Mutations in a minibinder modelled against a tail assembly chaperone

The target is a tail assembly chaperone, or possibly one domain of it.

Target sequence: MAAKNATPYVHIVEIEGVEKKINLKPFGSVPSGVIRRNRKNPEEGMWEIFEWGAVSEADLAVFDELPLTEVEDLFTAWQEAGQVTVGE

Starting binder, 92 residues: SVAGMSEEELENQVFLFAVDLTFLDLRLREARAEGDRGARRRAYRRIRASARRLYRRARTFADQARARGEEEIVRDLEDTFEGLEDIIAELA

The site is mostly helical, with hydrophobic residues such as Phe27, Ile35, Pro42, Met46, Ile49, Leu68 and Phe75 among polar ones such as Glu43, Glu72 and Gln79. The binder meets it through its first helix. All structures and effects on binding are computed, not measured. Each mutant is built from the working design, the best binder so far, and compared with it.

Mutating leucine 26 to methionine and arginine 59 to glutamate is predicted to leave the binder about as good as before. Leu26 touches the target's Leu68, and the longer methionine also reaches Glu43, Met46 and Trp47, to no evident benefit. Position 59, in the second helix, makes no lasting contact. The starting design stays.

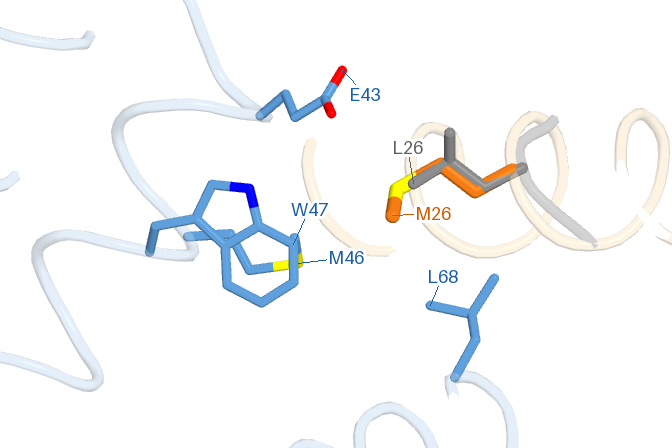
Leucine 26 to methionine beside target Glu43, Met46, Trp47 and Leu68, with the old side chain gray, the new one orange and target residues blue. These views use one predicted model apiece and draw its polar contacts as dashes; the discussion ignores those that don't recur across predictions.

Modelling suggests that, with phenylalanine 17 to valine, phenylalanine 23 to tyrosine and arginine 56 to phenylalanine, the binder loses much of its affinity. No reliable complex emerges. Of these positions only 23 contacts the target, at Met46, Leu68, Val71, Glu72 and Phe75. A hydroxyl may be unwelcome in that largely nonpolar patch, though the other mutations could disturb the binder's fold.

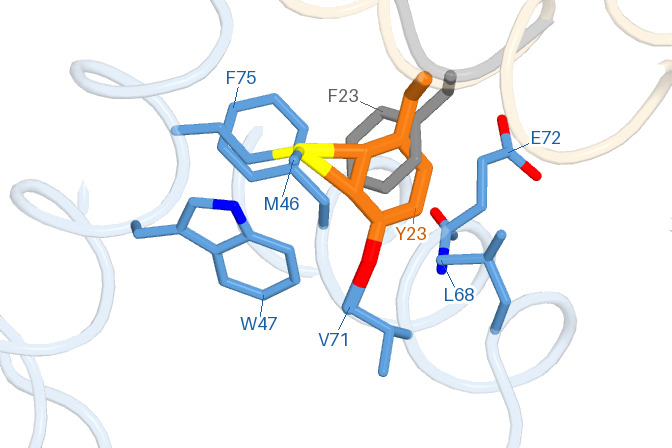
Phenylalanine 23 to tyrosine near target Met46, Leu68, Val71, Glu72 and Phe75.

What glutamate 8 to glutamine, threonine 22 to valine and aspartate 25 to glutamine produce is tighter predicted binding. Thr22 lies against the target's Glu43, and valine, similar in shape but nonpolar, adds Pro42. Neither glutamine holds a contact, but removing acidic groups may help near the target's glutamates, so the credit cannot be divided. This mutant becomes the working design.

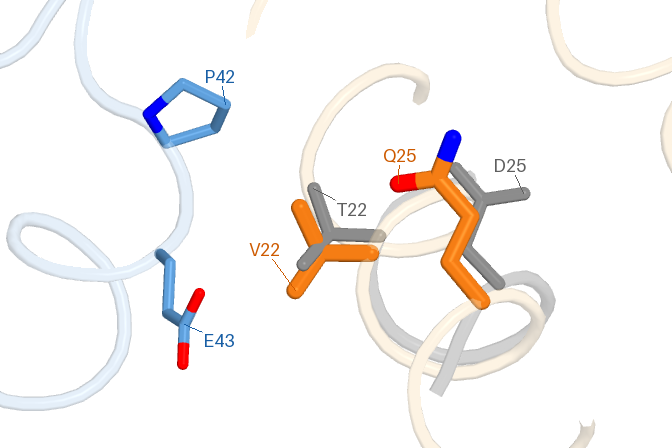
Threonine 22 to valine and aspartate 25 to glutamine, with target Pro42 and Glu43.

The mutant with serine 1 to leucine, aspartate 20 to asparagine and phenylalanine 23 to arginine is expected to bind far less tightly, and cannot be placed with confidence. Ser1 and Asp20 only graze the target, so the likeliest cause is the charge brought to the hydrophobic patch that Phe23 covers.

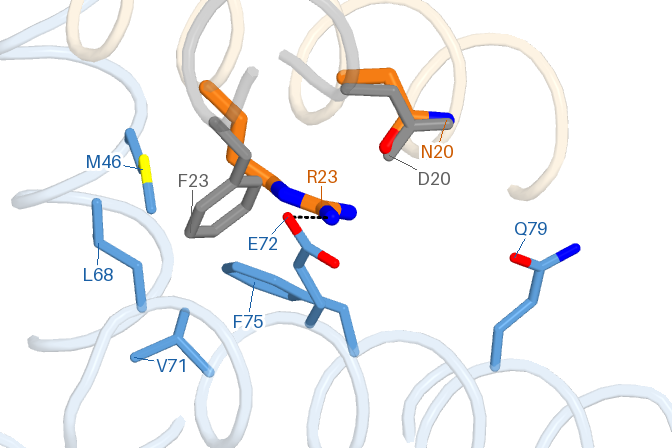
Phenylalanine 23 to arginine and aspartate 20 to asparagine, with target Met46, Leu68, Phe75 and Gln79.

The next mutant combines leucine 16 to phenylalanine, aspartate 20 to asparagine, valine 22 to leucine and phenylalanine 23 to tyrosine. Its predicted hold is far looser, with no dependable binding position. Leu16, against the target's Phe27, Phe75 and Gln79, and Val22 both grow bulkier, but the recurrence of Tyr23 makes it a leading suspect.

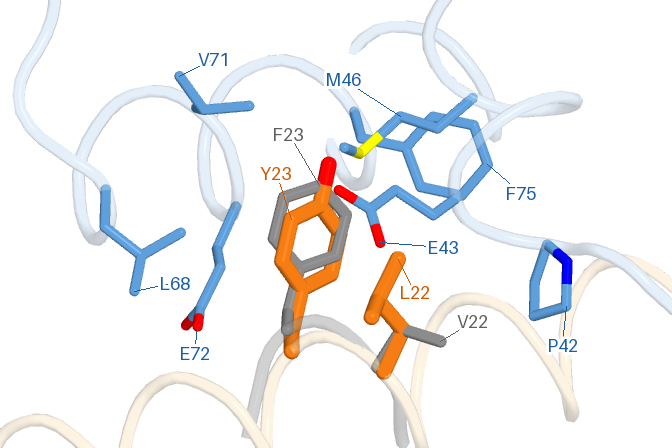
Phenylalanine 23 to tyrosine and valine 22 to leucine, with target Pro42, Glu43, Met46 and Phe75.

In the model, phenylalanine 15 to methionine with glutamate 30 to aspartate greatly weakens the interface. Phe15 spans the target's Ile35, Asn38, Pro42, Gly45 and Ile49, while methionine keeps only Ile35 and Gly45, suggesting that a flexible chain cannot replace the broad ring. The shorter Asp30 scarcely reaches the target's Leu68, which the binder's Arg27 also releases.

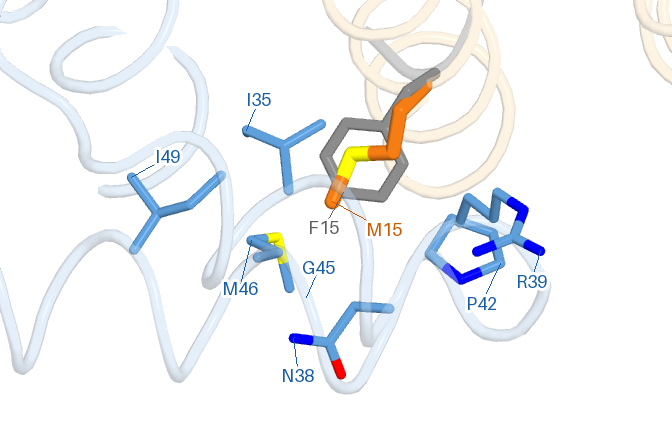
Phenylalanine 15 to methionine among target Ile35, Asn38, Pro42, Gly45 and Ile49.

Against the working design, asparagine 12 to glutamine with aspartate 20 to phenylalanine is predicted to give a better binder. Asp20 only brushes the target's Gln79, whereas the ring rests on Phe75, Thr76 and Gln79, plausibly replacing an unhelpful charge with buried surface. Gln12 sits more loosely on the target's Ile35 than Asn12 does, and the binder's Phe15 loses Asn38 and Pro42. Both mutations are carried forward.

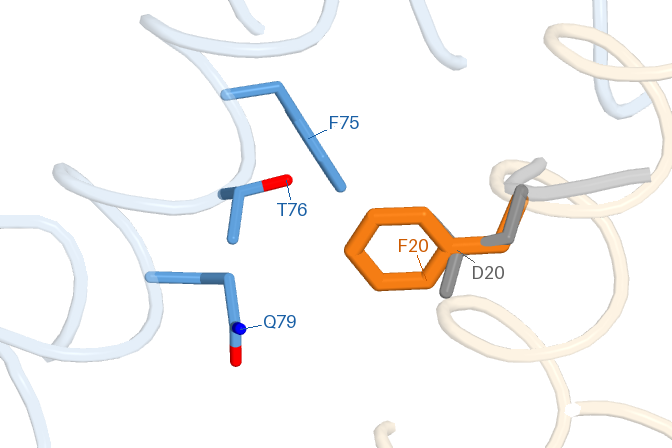
Aspartate 20 to phenylalanine beside target Phe75, Thr76 and Gln79.

Modelling suggests that, with glutamine 8 to histidine, valine 19 to isoleucine, phenylalanine 20 to leucine and leucine 26 to methionine, the binder loses affinity. Leu20 retains only the target's Phe75, Ile19 finds no new partner, and the binder's Leu16 leaves Phe27. These changes apparently outweigh new contacts, including a hydrogen bond from His8 to the target's Ser32 and the reach of Met26 to Glu43.

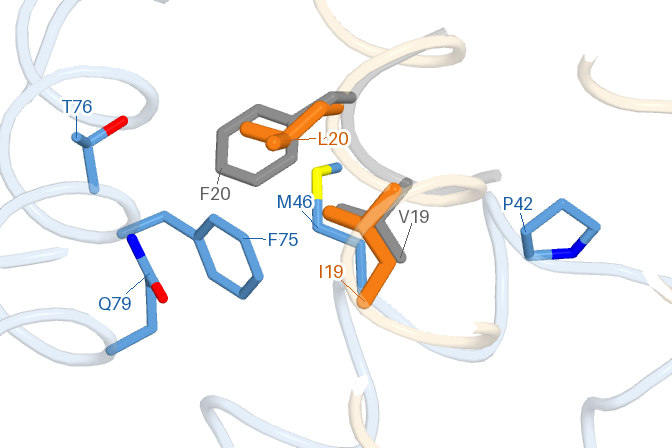
Valine 19 to isoleucine and phenylalanine 20 to leucine, with target Met46, Phe75, Thr76 and Gln79.

What glutamate 11 to aspartate, phenylalanine 20 to tyrosine and valine 22 to alanine produce is much weaker predicted binding. The salt bridge from position 11 moves from the target's Arg36 to Arg39, and Tyr20 hydrogen bonds to its Thr76. Ala22 keeps the target's Glu43 but loses Pro42, perhaps leaving a gap where valine fits.

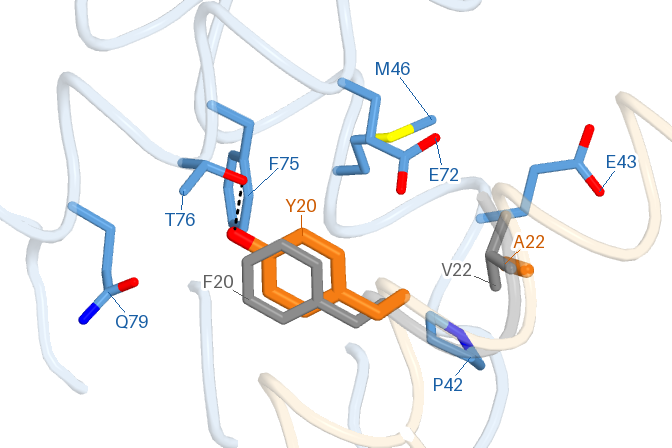
Phenylalanine 20 to tyrosine and valine 22 to alanine, with target Pro42, Glu43, Phe75 and Thr76.

The mutant with glutamine 12 to histidine, phenylalanine 20 to alanine, phenylalanine 23 to isoleucine and leucine 26 to tryptophan may well bind less tightly in the model. His12 meets the target's Ser32 and Ile35, but Ala20 hardly reaches Phe75, and Ile23 gives up Leu68 and Val71. Trp26 extends to the target's Glu43, Met46 and Trp47, and its bulk may explain why the binder shifts position.

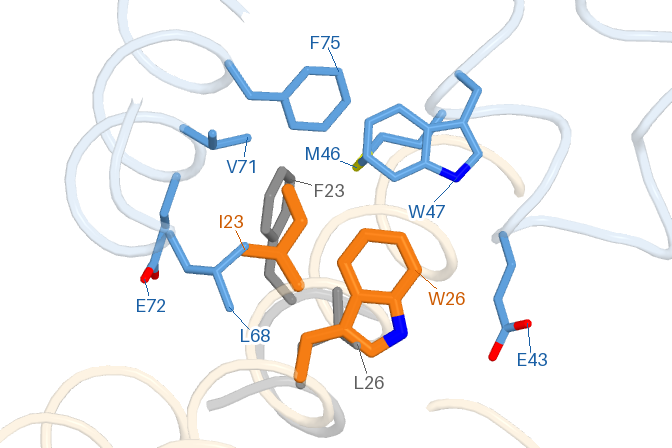
Phenylalanine 23 to isoleucine and leucine 26 to tryptophan, with target Met46, Trp47, Leu68 and Val71.

Another mutant carries phenylalanine 15 to lysine, valine 22 to lysine, phenylalanine 23 to aspartate and leucine 26 to valine. Its computed hold is far looser, and its placement uncertain. Charges now face the target's Ile35, Pro42, Met46 and Phe75, where shedding their bound water would presumably be costly.

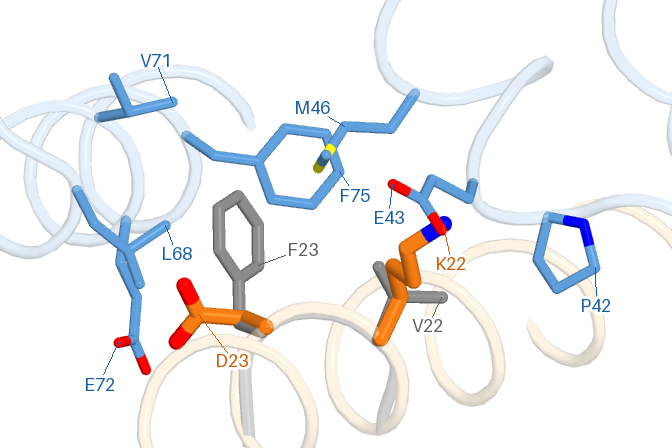
Phenylalanine 23 to aspartate and valine 22 to lysine, laid onto the earlier design's pose, with target Pro42, Glu43, Met46 and Phe75.

In the model, phenylalanine 23 to aspartate, arginine 27 to methionine and glutamate 30 to leucine severely weaken the interface, leaving no trustworthy complex. Methionine cannot reproduce the salt bridge from Arg27 to the target's Glu72, and Asp23 probably repels that same glutamate.

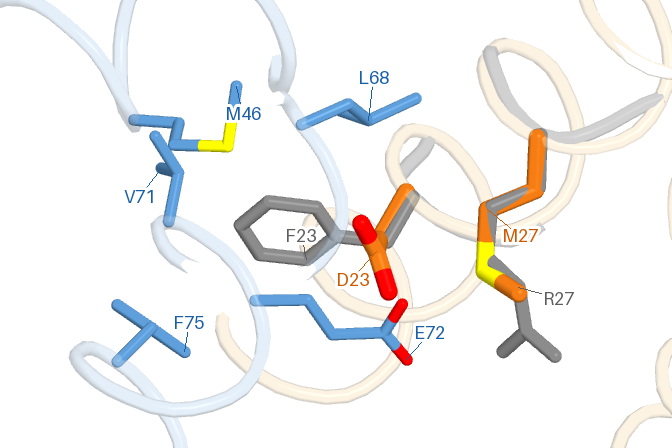
Phenylalanine 23 to aspartate and arginine 27 to methionine, laid onto the earlier design's pose, with target Leu68, Glu72 and Phe75.

Mutating phenylalanine 20 to glutamate, phenylalanine 23 to arginine and arginine 27 to asparagine is predicted to leave a far poorer binder, again without a settled position. Both rings next to the target's Phe75 give way to charges, and Arg23 apparently cannot take over from Arg27 as a partner for the target's Glu72.

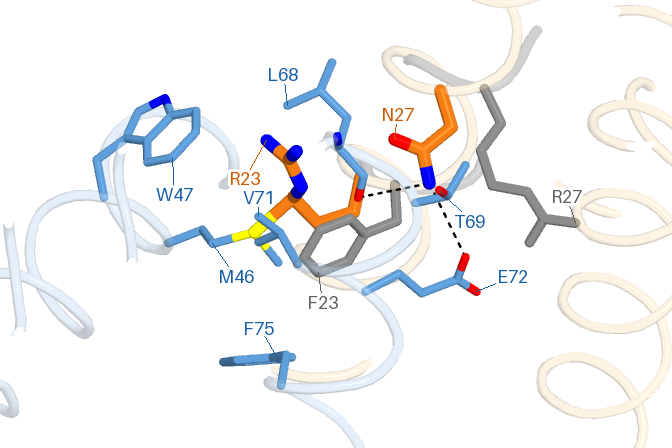
Phenylalanine 23 to arginine and arginine 27 to asparagine, with target Met46, Leu68, Glu72 and Phe75.

Modelling suggests that, with phenylalanine 23 to isoleucine and glutamate 71 to leucine, the binder roughly retains its affinity. Ile23 loses the target's Phe75 but keeps Met46, Leu68, Val71 and Glu72, so the position seems to need hydrophobicity more than a ring. The binder's residue 71, in its third helix, makes no steady contact. The working design is unchanged.

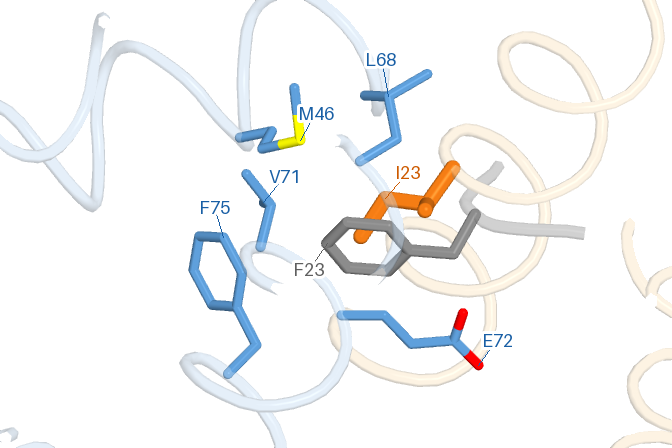
Phenylalanine 23 to isoleucine among target Met46, Leu68, Val71, Glu72 and Phe75.

What glutamate 11 to aspartate and phenylalanine 20 to tyrosine produce is essentially unaltered predicted binding. Asp11 loses the salt bridge to the target's Arg36, while Tyr20 stays on Phe75 and hydrogen bonds to Thr76 and Gln79. The pair is not kept, but it is informative: the earlier mutant that fares much worse with both differs only by Ala22, which points to the loss of Val22 as the cause there.

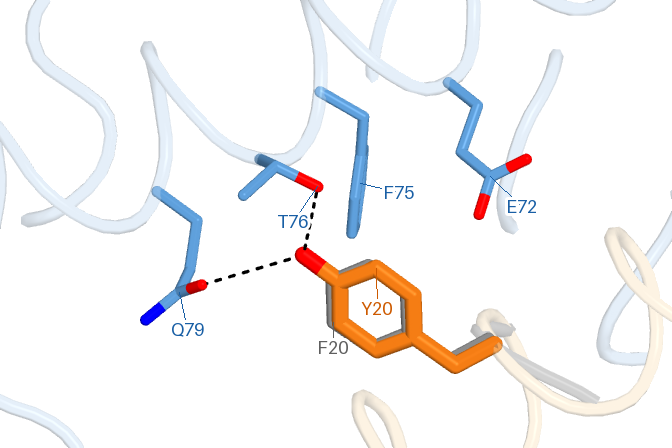
Phenylalanine 20 to tyrosine beside target Phe75, Thr76 and Gln79.

The mutant with phenylalanine 15 to methionine and alanine 18 to proline is expected to bind far less tightly. Met15 keeps the target's Ile35 and Ile49 but loses Gly45, and Pro18 still meets Pro42. These small contact changes do not explain so large a drop. Proline may distort the binder's helix, although Met15 also appears in an earlier poor mutant.

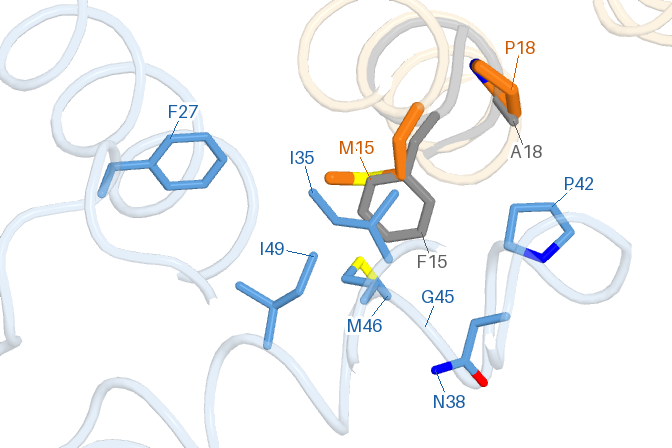
Phenylalanine 15 to methionine and alanine 18 to proline, with target Ile35, Pro42, Gly45 and Ile49.

A further mutant combines leucine 16 to phenylalanine, phenylalanine 20 to alanine, phenylalanine 23 to isoleucine and leucine 24 to isoleucine. Its predicted hold is tighter. Phe16 keeps the target's Phe27 and Phe75 and trades Gln79 for Ile35 and Ile49, while the binder's Phe15 turns from Gly45 and Ile49 toward Asn38 and Arg39. Ala20 and Ile23 cover less than the rings they replace, and Ile24 just grazes the target's Glu72. Since Ala20 and Ile23 also occur in a weaker mutant, Phe16 is a plausible contributor, though it is not isolated. This becomes the working design.

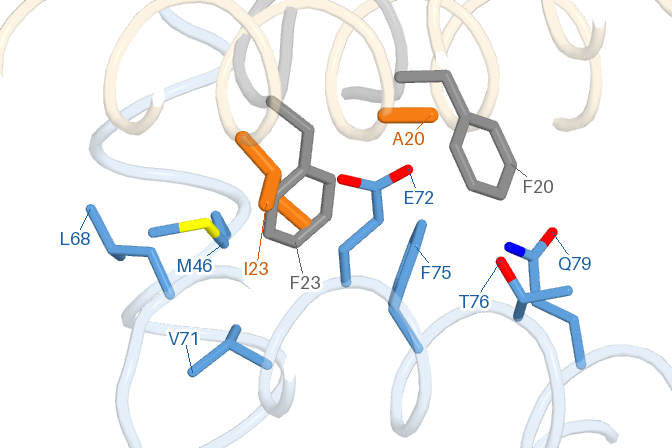
Phenylalanine 23 to isoleucine and phenylalanine 20 to alanine, with target Met46, Glu72, Phe75 and Gln79.

In the model, phenylalanine 16 to asparagine, valine 19 to isoleucine and arginine 52 to leucine weaken the interface. Asn16 hydrogen bonds to the target's Gln79 but abandons Ile35 and Ile49, probably a poor exchange. Ile19 loses the contact that valine makes with the target's Pro42, and position 52 stays out of the interface.

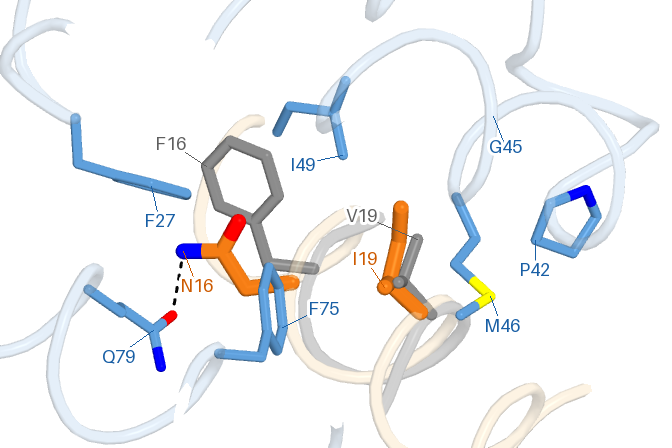
Phenylalanine 16 to asparagine and valine 19 to isoleucine, with target Phe27, Pro42, Ile49, Phe75 and Gln79.

Mutating serine 1 to aspartate, glutamine 12 to aspartate, phenylalanine 16 to tyrosine and valine 22 to threonine is predicted to leave a poorer binder. The mutated positions keep their partners and only the binder's Glu30 slips off the target's Leu68, so contacts explain little. Polar groups set against the target's Ile35, Ile49 and Pro42 may be the cost.

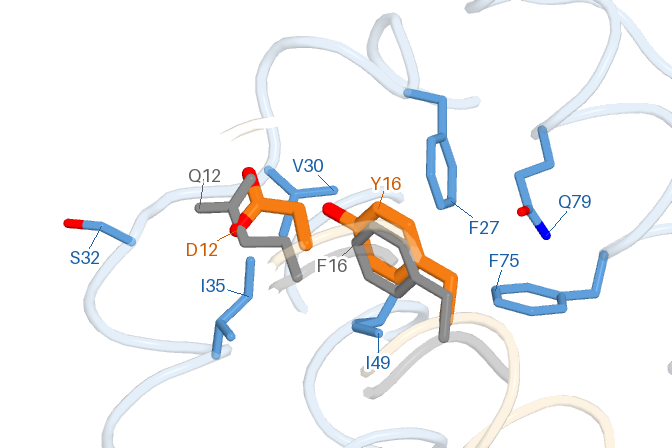
Phenylalanine 16 to tyrosine and glutamine 12 to aspartate, with target Phe27, Ile35, Ile49 and Phe75.

The best design overall is predicted to bind far better than the start, with a confidently modelled interface. It carries Gln8, Gln12, Phe16, Ala20, Val22, Ile23, Ile24 and Gln25.

Final sequence: SVAGMSEQELEQQVFFFAVALVIIQLRLREARAEGDRGARRRAYRRIRASARRLYRRARTFADQARARGEEEIVRDLEDTFEGLEDIIAELA

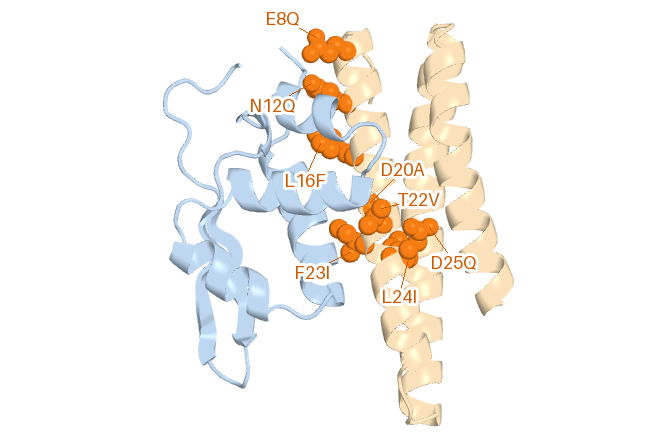
The final complex, with the target pale blue, the binder pale orange and side chains that differ from the start as orange spheres.

The predictions favor a helix that presents a continuous hydrophobic face to this target. Phenylalanines at binder positions 15 and 16 cover the region of the target's Phe27, Ile35, Pro42 and Ile49. Ala18, Val19 and Val22 fit around the target's Pro42, with Val19 extending to Met46 and Phe75. Binder position 23 takes phenylalanine or isoleucine against the target's Met46 and Phe75, and leucine suffices at 26, beside Leu68. The binder's Arg27 forms a salt bridge with the target's Glu72, which also hydrogen bonds to the binder's Ser50. Position 20 is more permissive, accepting an aromatic ring or, in the right company, alanine.

The predictions disfavor alanine at binder position 22. With less certainty, because the mutations come in groups, they also disfavor charge or tyrosine at 23, replacement of Phe15 or Arg27, polar groups at 16, isoleucine at 19 and proline within the helix. Extra reach or a new hydrogen bond does not by itself ensure tighter predicted binding.